# Mutating a nanobody against an archaeal YopX domain protein

The starting design is a 118-residue nanobody modelled against a YopX protein domain-containing protein from an archaeon. Every structure and binding effect described here is computed, and none has been measured.

Target sequence, possibly one domain of the protein: MNKLKFRAHIKHLDLTWYVDRINFDTQEVVFIYQTYFTQGGEYIFKFGEVEIMQFIGLKDKDDIEIYEGDIIRTQIKIDGNDTFEIKYEESVGMFIGKPHKRDGEAFMFSMMKAGLPRPKNIQIEIIGDIYSQD

Starting nanobody: QVQLVEYGGGSVQAGGYLRLSCVASGSPLFRYASGWYRQAPGKERELVASIPYYGIADYADSVKGRFTISRDNAKNTVYLQMNSLKPEDTAVYYCAAAREEGFDFDYWGQGTQVTVSS

Numbering runs sequentially along each chain. In the nanobody's CDR1 loop, F30 rests on target I126 and G128, and R31 on target I64. In CDR2, Y54 lies against target R7, T16, W17 and Y18, while D58 hydrogen bonds to target T35 and T38. Binder L47, S50, A60, F103 and F105 gather around target Y36 and F37, and R99 in CDR3 reaches the backbone of target D62.

## Round 1: P to S at position 28

This mutation is predicted to strengthen binding and becomes the running best. Proline had no steady partner, whereas S28 makes a backbone hydrogen bond to target E125. Binder G26 and S27 also gain hydrogen bonds to target K61, and S27 to target D62. Removing proline frees a backbone NH and may let CDR1 settle against the target.

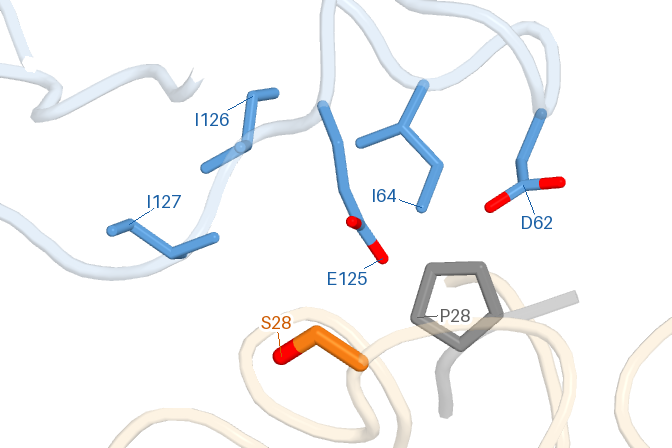
P to S at position 28, with the old side chain gray, the new one orange, and target residues including D62 and E125 blue. Each close-up shows one of several predicted models, with close polar atoms joined by dashes; the text counts only contacts that most of the models share.

## Round 2: S to H at position 27, Y to S at position 32

Computed binding goes down sharply, and no reliable pose emerges. Binder S27 had hydrogen bonded to target K61 and D62, and Y32 had covered target I64. Either loss could be responsible.

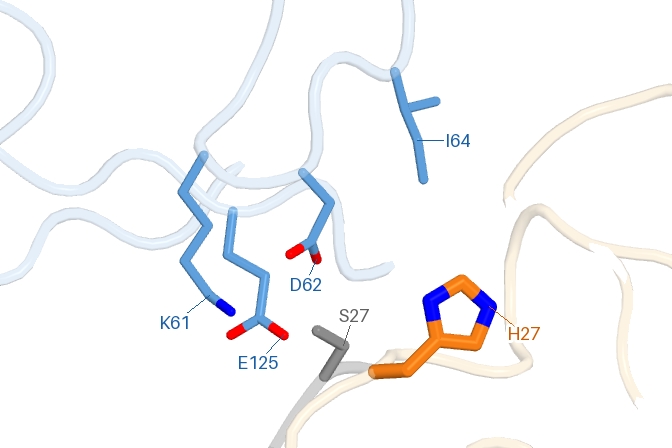
S to H at position 27, overlaid on the earlier pose near target K61 and D62.

## Round 3: R to S at position 99

The calculation strongly disfavors this mutation and cannot place the nanobody with confidence. In the running best, R99 only grazes target D62 and D63, so contacts alone don't explain the drop. Longer-range attraction to these acidic residues may matter.

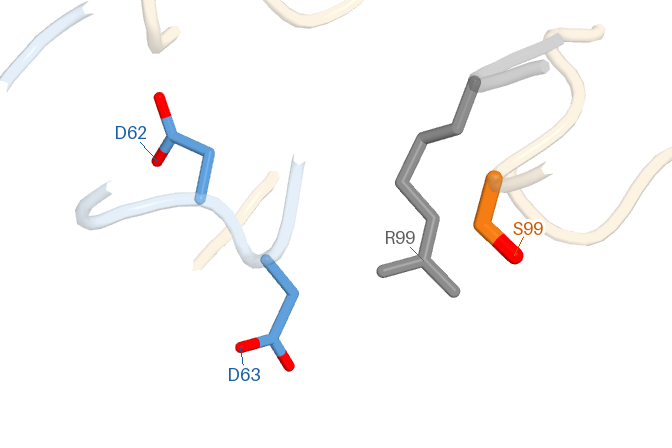
R to S at position 99, beside target D62 and D63.

## Round 4: S to D at position 50, F to L at position 105

The predicted effect is strongly negative, leaving no dependable pose. Both original residues touched target Y36. Burying a charge beside that ring could be costly, as could shrinking the phenylalanine, but this pair cannot separate the two.

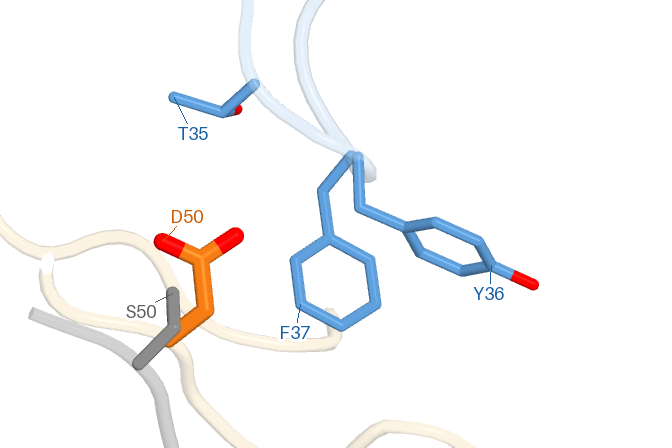
S to D at position 50, with target T35, Y36 and F37.

## Round 5: E to D at position 101

The shorter acid comes out ahead in the prediction and is kept. It trades a faint contact with target Q34 for faint ones with target Y18 and Y36, while binder F103 loses its backbone hydrogen bond to that Y36. These changes don't account for the gain.

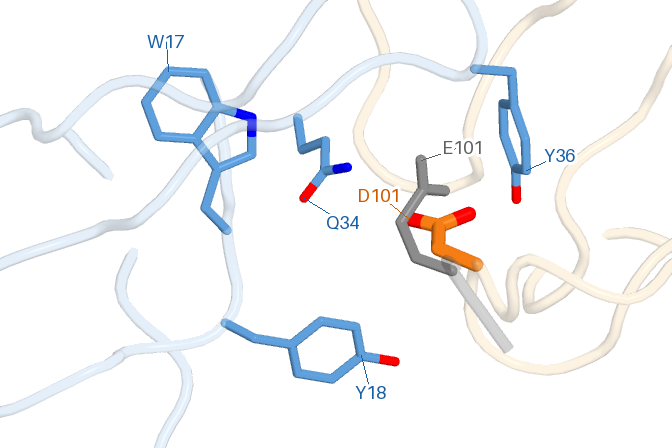
E to D at position 101, among target Y18, Q34 and Y36.

## Round 6: R to K at position 99, F to W at position 103

Computed binding is about level, so the running best stands. Lysine keeps the hydrogen bond to the backbone of target D62, suggesting that either positive side chain can serve. Tryptophan touches only target Y36, where phenylalanine also reached Q34 and T35.

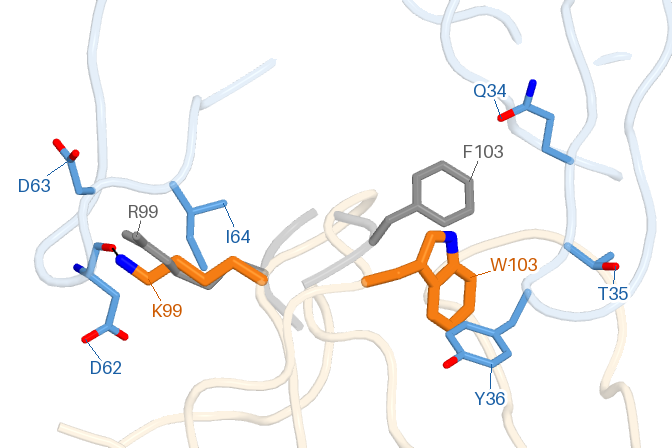
R to K at position 99 and F to W at position 103, with target residues including Y36 and D62.

## Round 7: F to W at position 103

Alone, this mutation leaves predicted binding essentially unchanged and is not kept. The larger ring lies on target T35 and Y36, doing much the same job as the smaller one.

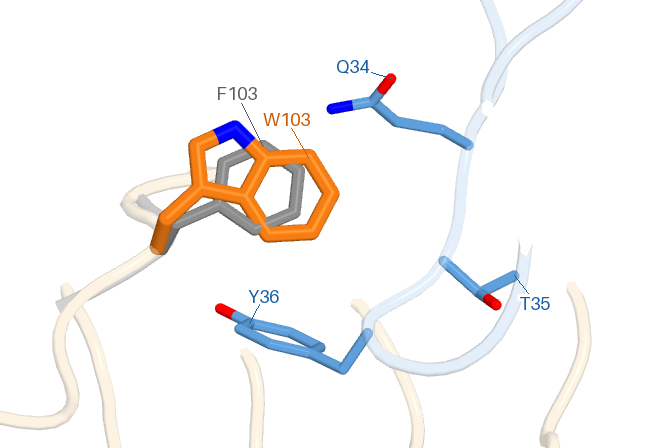
F to W at position 103, beside target Q34, T35 and Y36.

## Round 8: Y to S at position 53, F to W at position 103

The pair is favored by the calculation, and both mutations carry forward. Binder W103 spans target Q34 to Y36, while position 53 makes only glancing contact before and after. Binder Y54 gains a hydrogen bond to target D129, though I56 and E100 lose theirs to target Y33 and Y18. Since tryptophan alone was neutral, the serine or the combination seems responsible, perhaps by giving Y54 room.

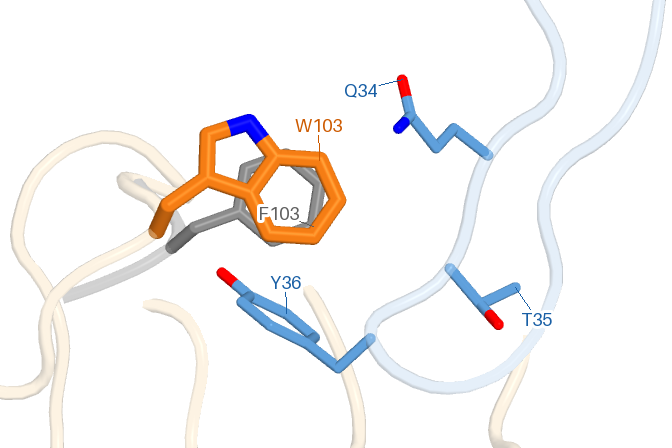
F to W at position 103, against target Q34, T35 and Y36.

## Round 9: F to A at position 105

The predicted effect is roughly neutral, and F105 stays. Alanine gives up the contact with target Y36, and the nanobody shifts. Binder R31 gains a salt bridge to target D129 but loses hydrogen bonds to target Y18 and E65, so gains and losses may cancel.

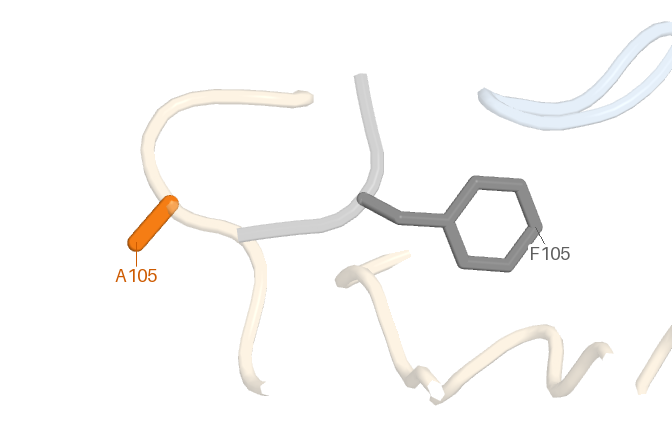
F to A at position 105, with the old binder overlaid on the new pose.

## Round 10: F to R at position 30, Y to F at position 59

Together these are predicted to weaken binding. Binder F30 lay across target I127, G128, D129 and S132. Arginine covers less of that patch, though it bonds to the I127 backbone and forms a salt bridge with target D134. Nearby, binder S27 and S28 lose hydrogen bonds to target K61 and E125. Position 59 skims target F37 either way.

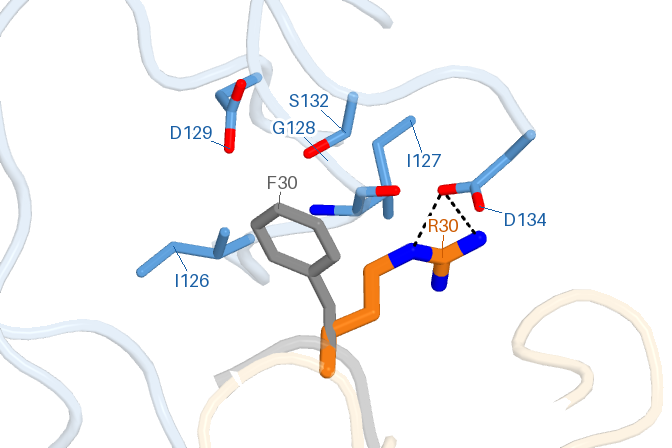
F to R at position 30, near target I127, G128 and D134.

## Round 11: Y to F at position 59

Computed binding hardly moves, and the running best is unchanged. With or without its hydroxyl, the ring only brushes target F37. That points to the arginine as the likely problem in round 10.

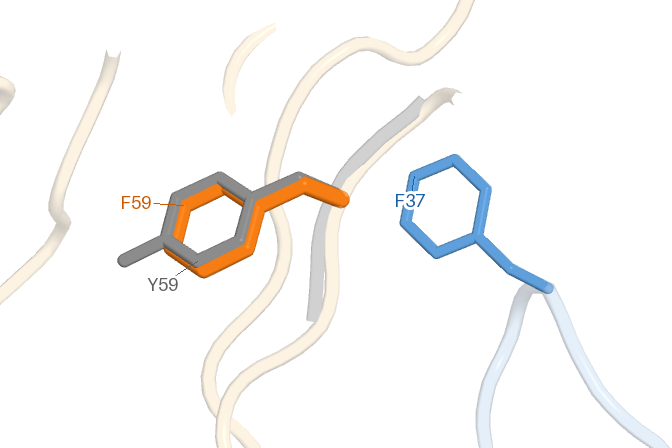
Y to F at position 59, beside target F37.

## Round 12: Y to S at position 32, Y to H at position 59

This variant falls far behind in the prediction, with no convincing pose. Position 59 was peripheral, while Y32 rested on target I64. Both variants carrying S32 fare badly, which casts suspicion on it without isolating it.

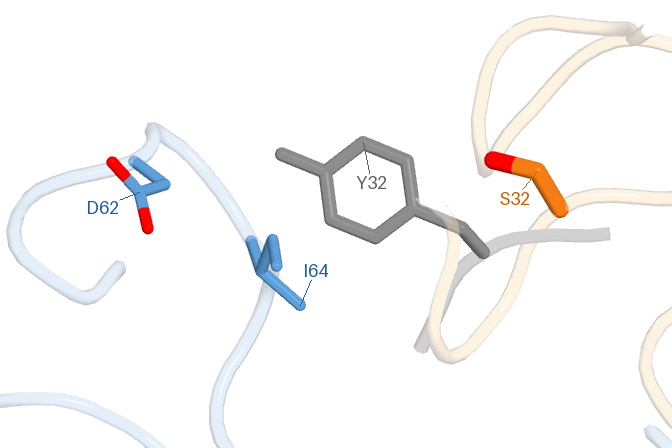
Y to S at position 32, near target D62 and I64.

## Round 13: R to Y at position 31

Predicted binding weakens greatly. Arginine formed a salt bridge with target D70 and hydrogen bonds to target Y18 and the E65 backbone. Tyrosine still touches target I64 and I126 but offers D70 only a hydrogen bond, and binder E100 loses its hold on target I64. The positive charge appears valuable despite the nearby target R7.

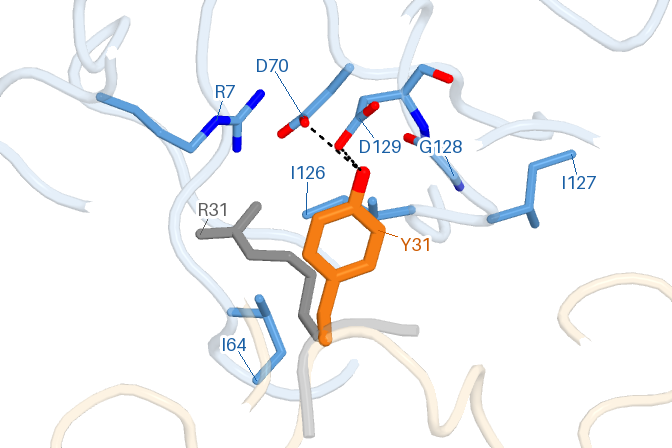
R to Y at position 31, among target R7, I64, D70 and I126.

## Round 14: G to S at position 26

The mutation is heavily disfavored by the calculation, and the pose becomes uncertain. Glycine's backbone had hydrogen bonded to target K61. A side chain may crowd that approach or resist the backbone shape it requires.

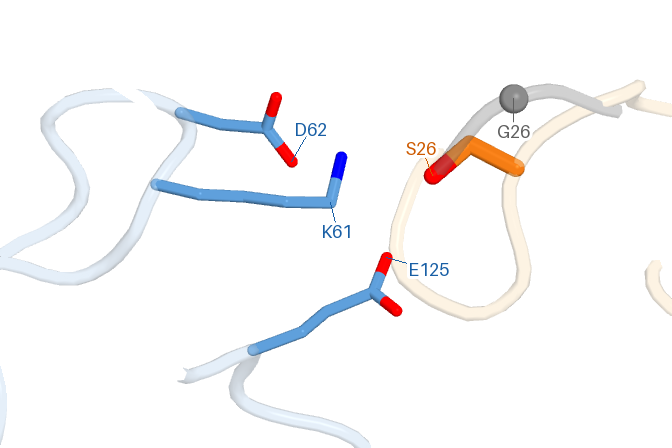
G to S at position 26, overlaid on the earlier pose near target K61, D62 and E125.

## Round 15: F to S at position 30, E to T at position 100

Computed binding goes down steeply. Serine scarcely reaches the patch around target G128 that phenylalanine covered, and threonine drops glutamate's contacts with target I64 and E65. Binder R31 also loses hydrogen bonds. Both mutations may contribute.

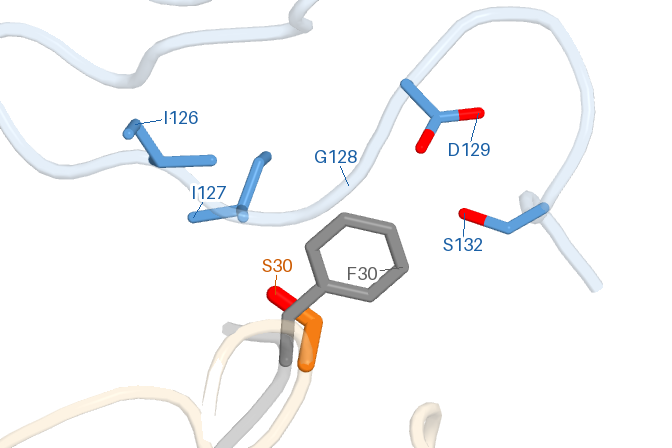
F to S at position 30, facing target I126 to D129 and S132.

## Round 16: A to I at position 33, W to F at position 103

The predicted effect is negative. Isoleucine touches target Y36, as alanine did. Phenylalanine makes a backbone hydrogen bond there but lacks tryptophan's spread over target Q34 to Y36. That smaller footprint may matter, as may binder Y54 losing its bond to target R7.

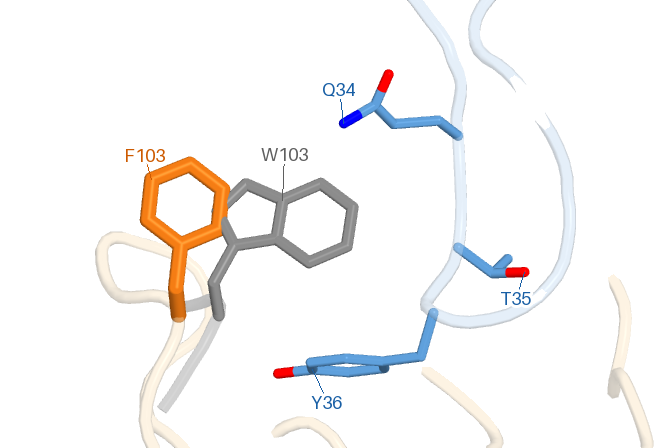
W to F at position 103, beside target Q34, T35 and Y36.

## Round 17: A to I at position 33, D to E at position 101

Computed binding goes up, making this the running best. Binder I33 stays on target Y36, while position 101 trades a backbone bond to that residue for contact with target E65, despite their like charges. Binder P52 and Y54 gain contacts with target W17 and L15, though R31 and Y54 lose hydrogen bonds. Neither mutation can take sole credit, and the reversal of round 5 suggests that the preferred acid depends on its surroundings.

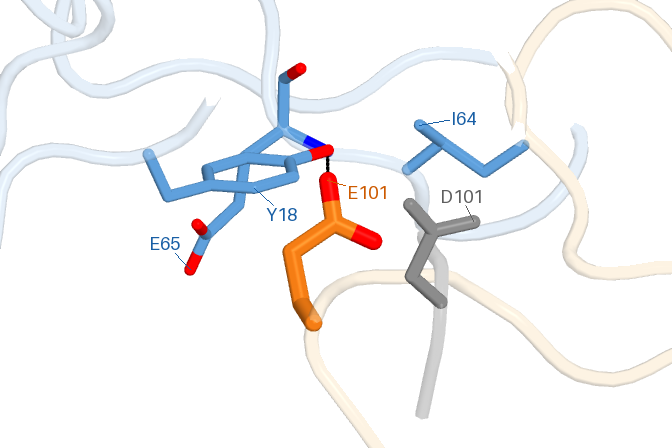
D to E at position 101, with the old binder overlaid on the new pose near target Y18, I64 and E65.

## Round 18: R to E at position 99

The charge reversal is predicted to weaken binding severely. Glutamate loses arginine's contacts with target D62 and I64, the nanobody moves, and binder G26 and S27 let go of target K61. Repulsion from this acidic loop would fit the earlier results, where lysine was tolerated and serine was not.

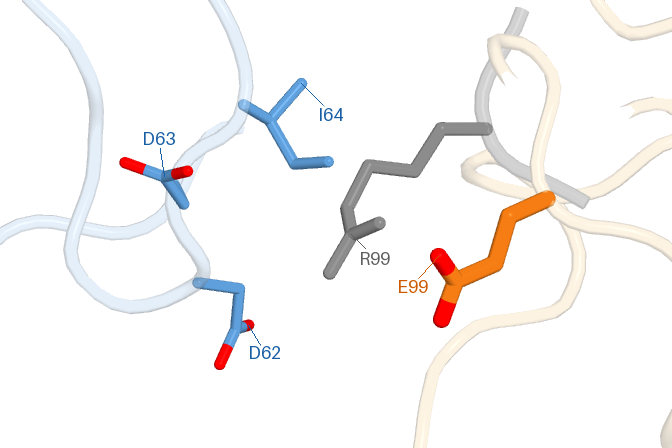
R to E at position 99, near target D62, D63 and I64.

## The final design

The round 17 design is the overall best, with a confidently modelled interface and much stronger predicted binding than the start. It carries P to S at position 28, A to I at position 33, Y to S at position 53 and F to W at position 103.

Final nanobody: QVQLVEYGGGSVQAGGYLRLSCVASGSSLFRYISGWYRQAPGKERELVASIPSYGIADYADSVKGRFTISRDNAKNTVYLQMNSLKPEDTAVYYCAAAREEGWDFDYWGQGTQVTVSS

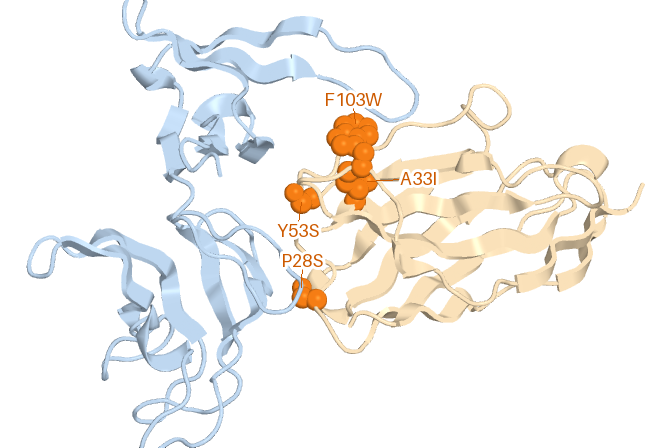
The final complex, with the target pale blue, the binder pale orange and side chains that differ from the start as orange spheres.

## What this target wants

The predictions favor a CDR1 that lies close to target K61, D62 and E125, with glycine at binder position 26 and serines at 27 and 28. They also favor positive charge facing the target's acids: arginine at 31 for target D70, and arginine or lysine at 99 for target D62.

Aromatic rings appear preferred at binder positions 30 and 32, covering the target's G128 patch and I64, though that evidence comes from paired mutations. Binder I33, L47, S50, D58 and W103 hold the target loop around Y36, with either aromatic tried at 103 workable in some settings. Binder positions 59 and 105 look more forgiving.

The calculations argue against a side chain at 26, proline at 28, tyrosine at 31, and serine or an acid at 99. More tentatively, they discourage bulk at 27, an acid at 50, and removing the rings at 30 and 32.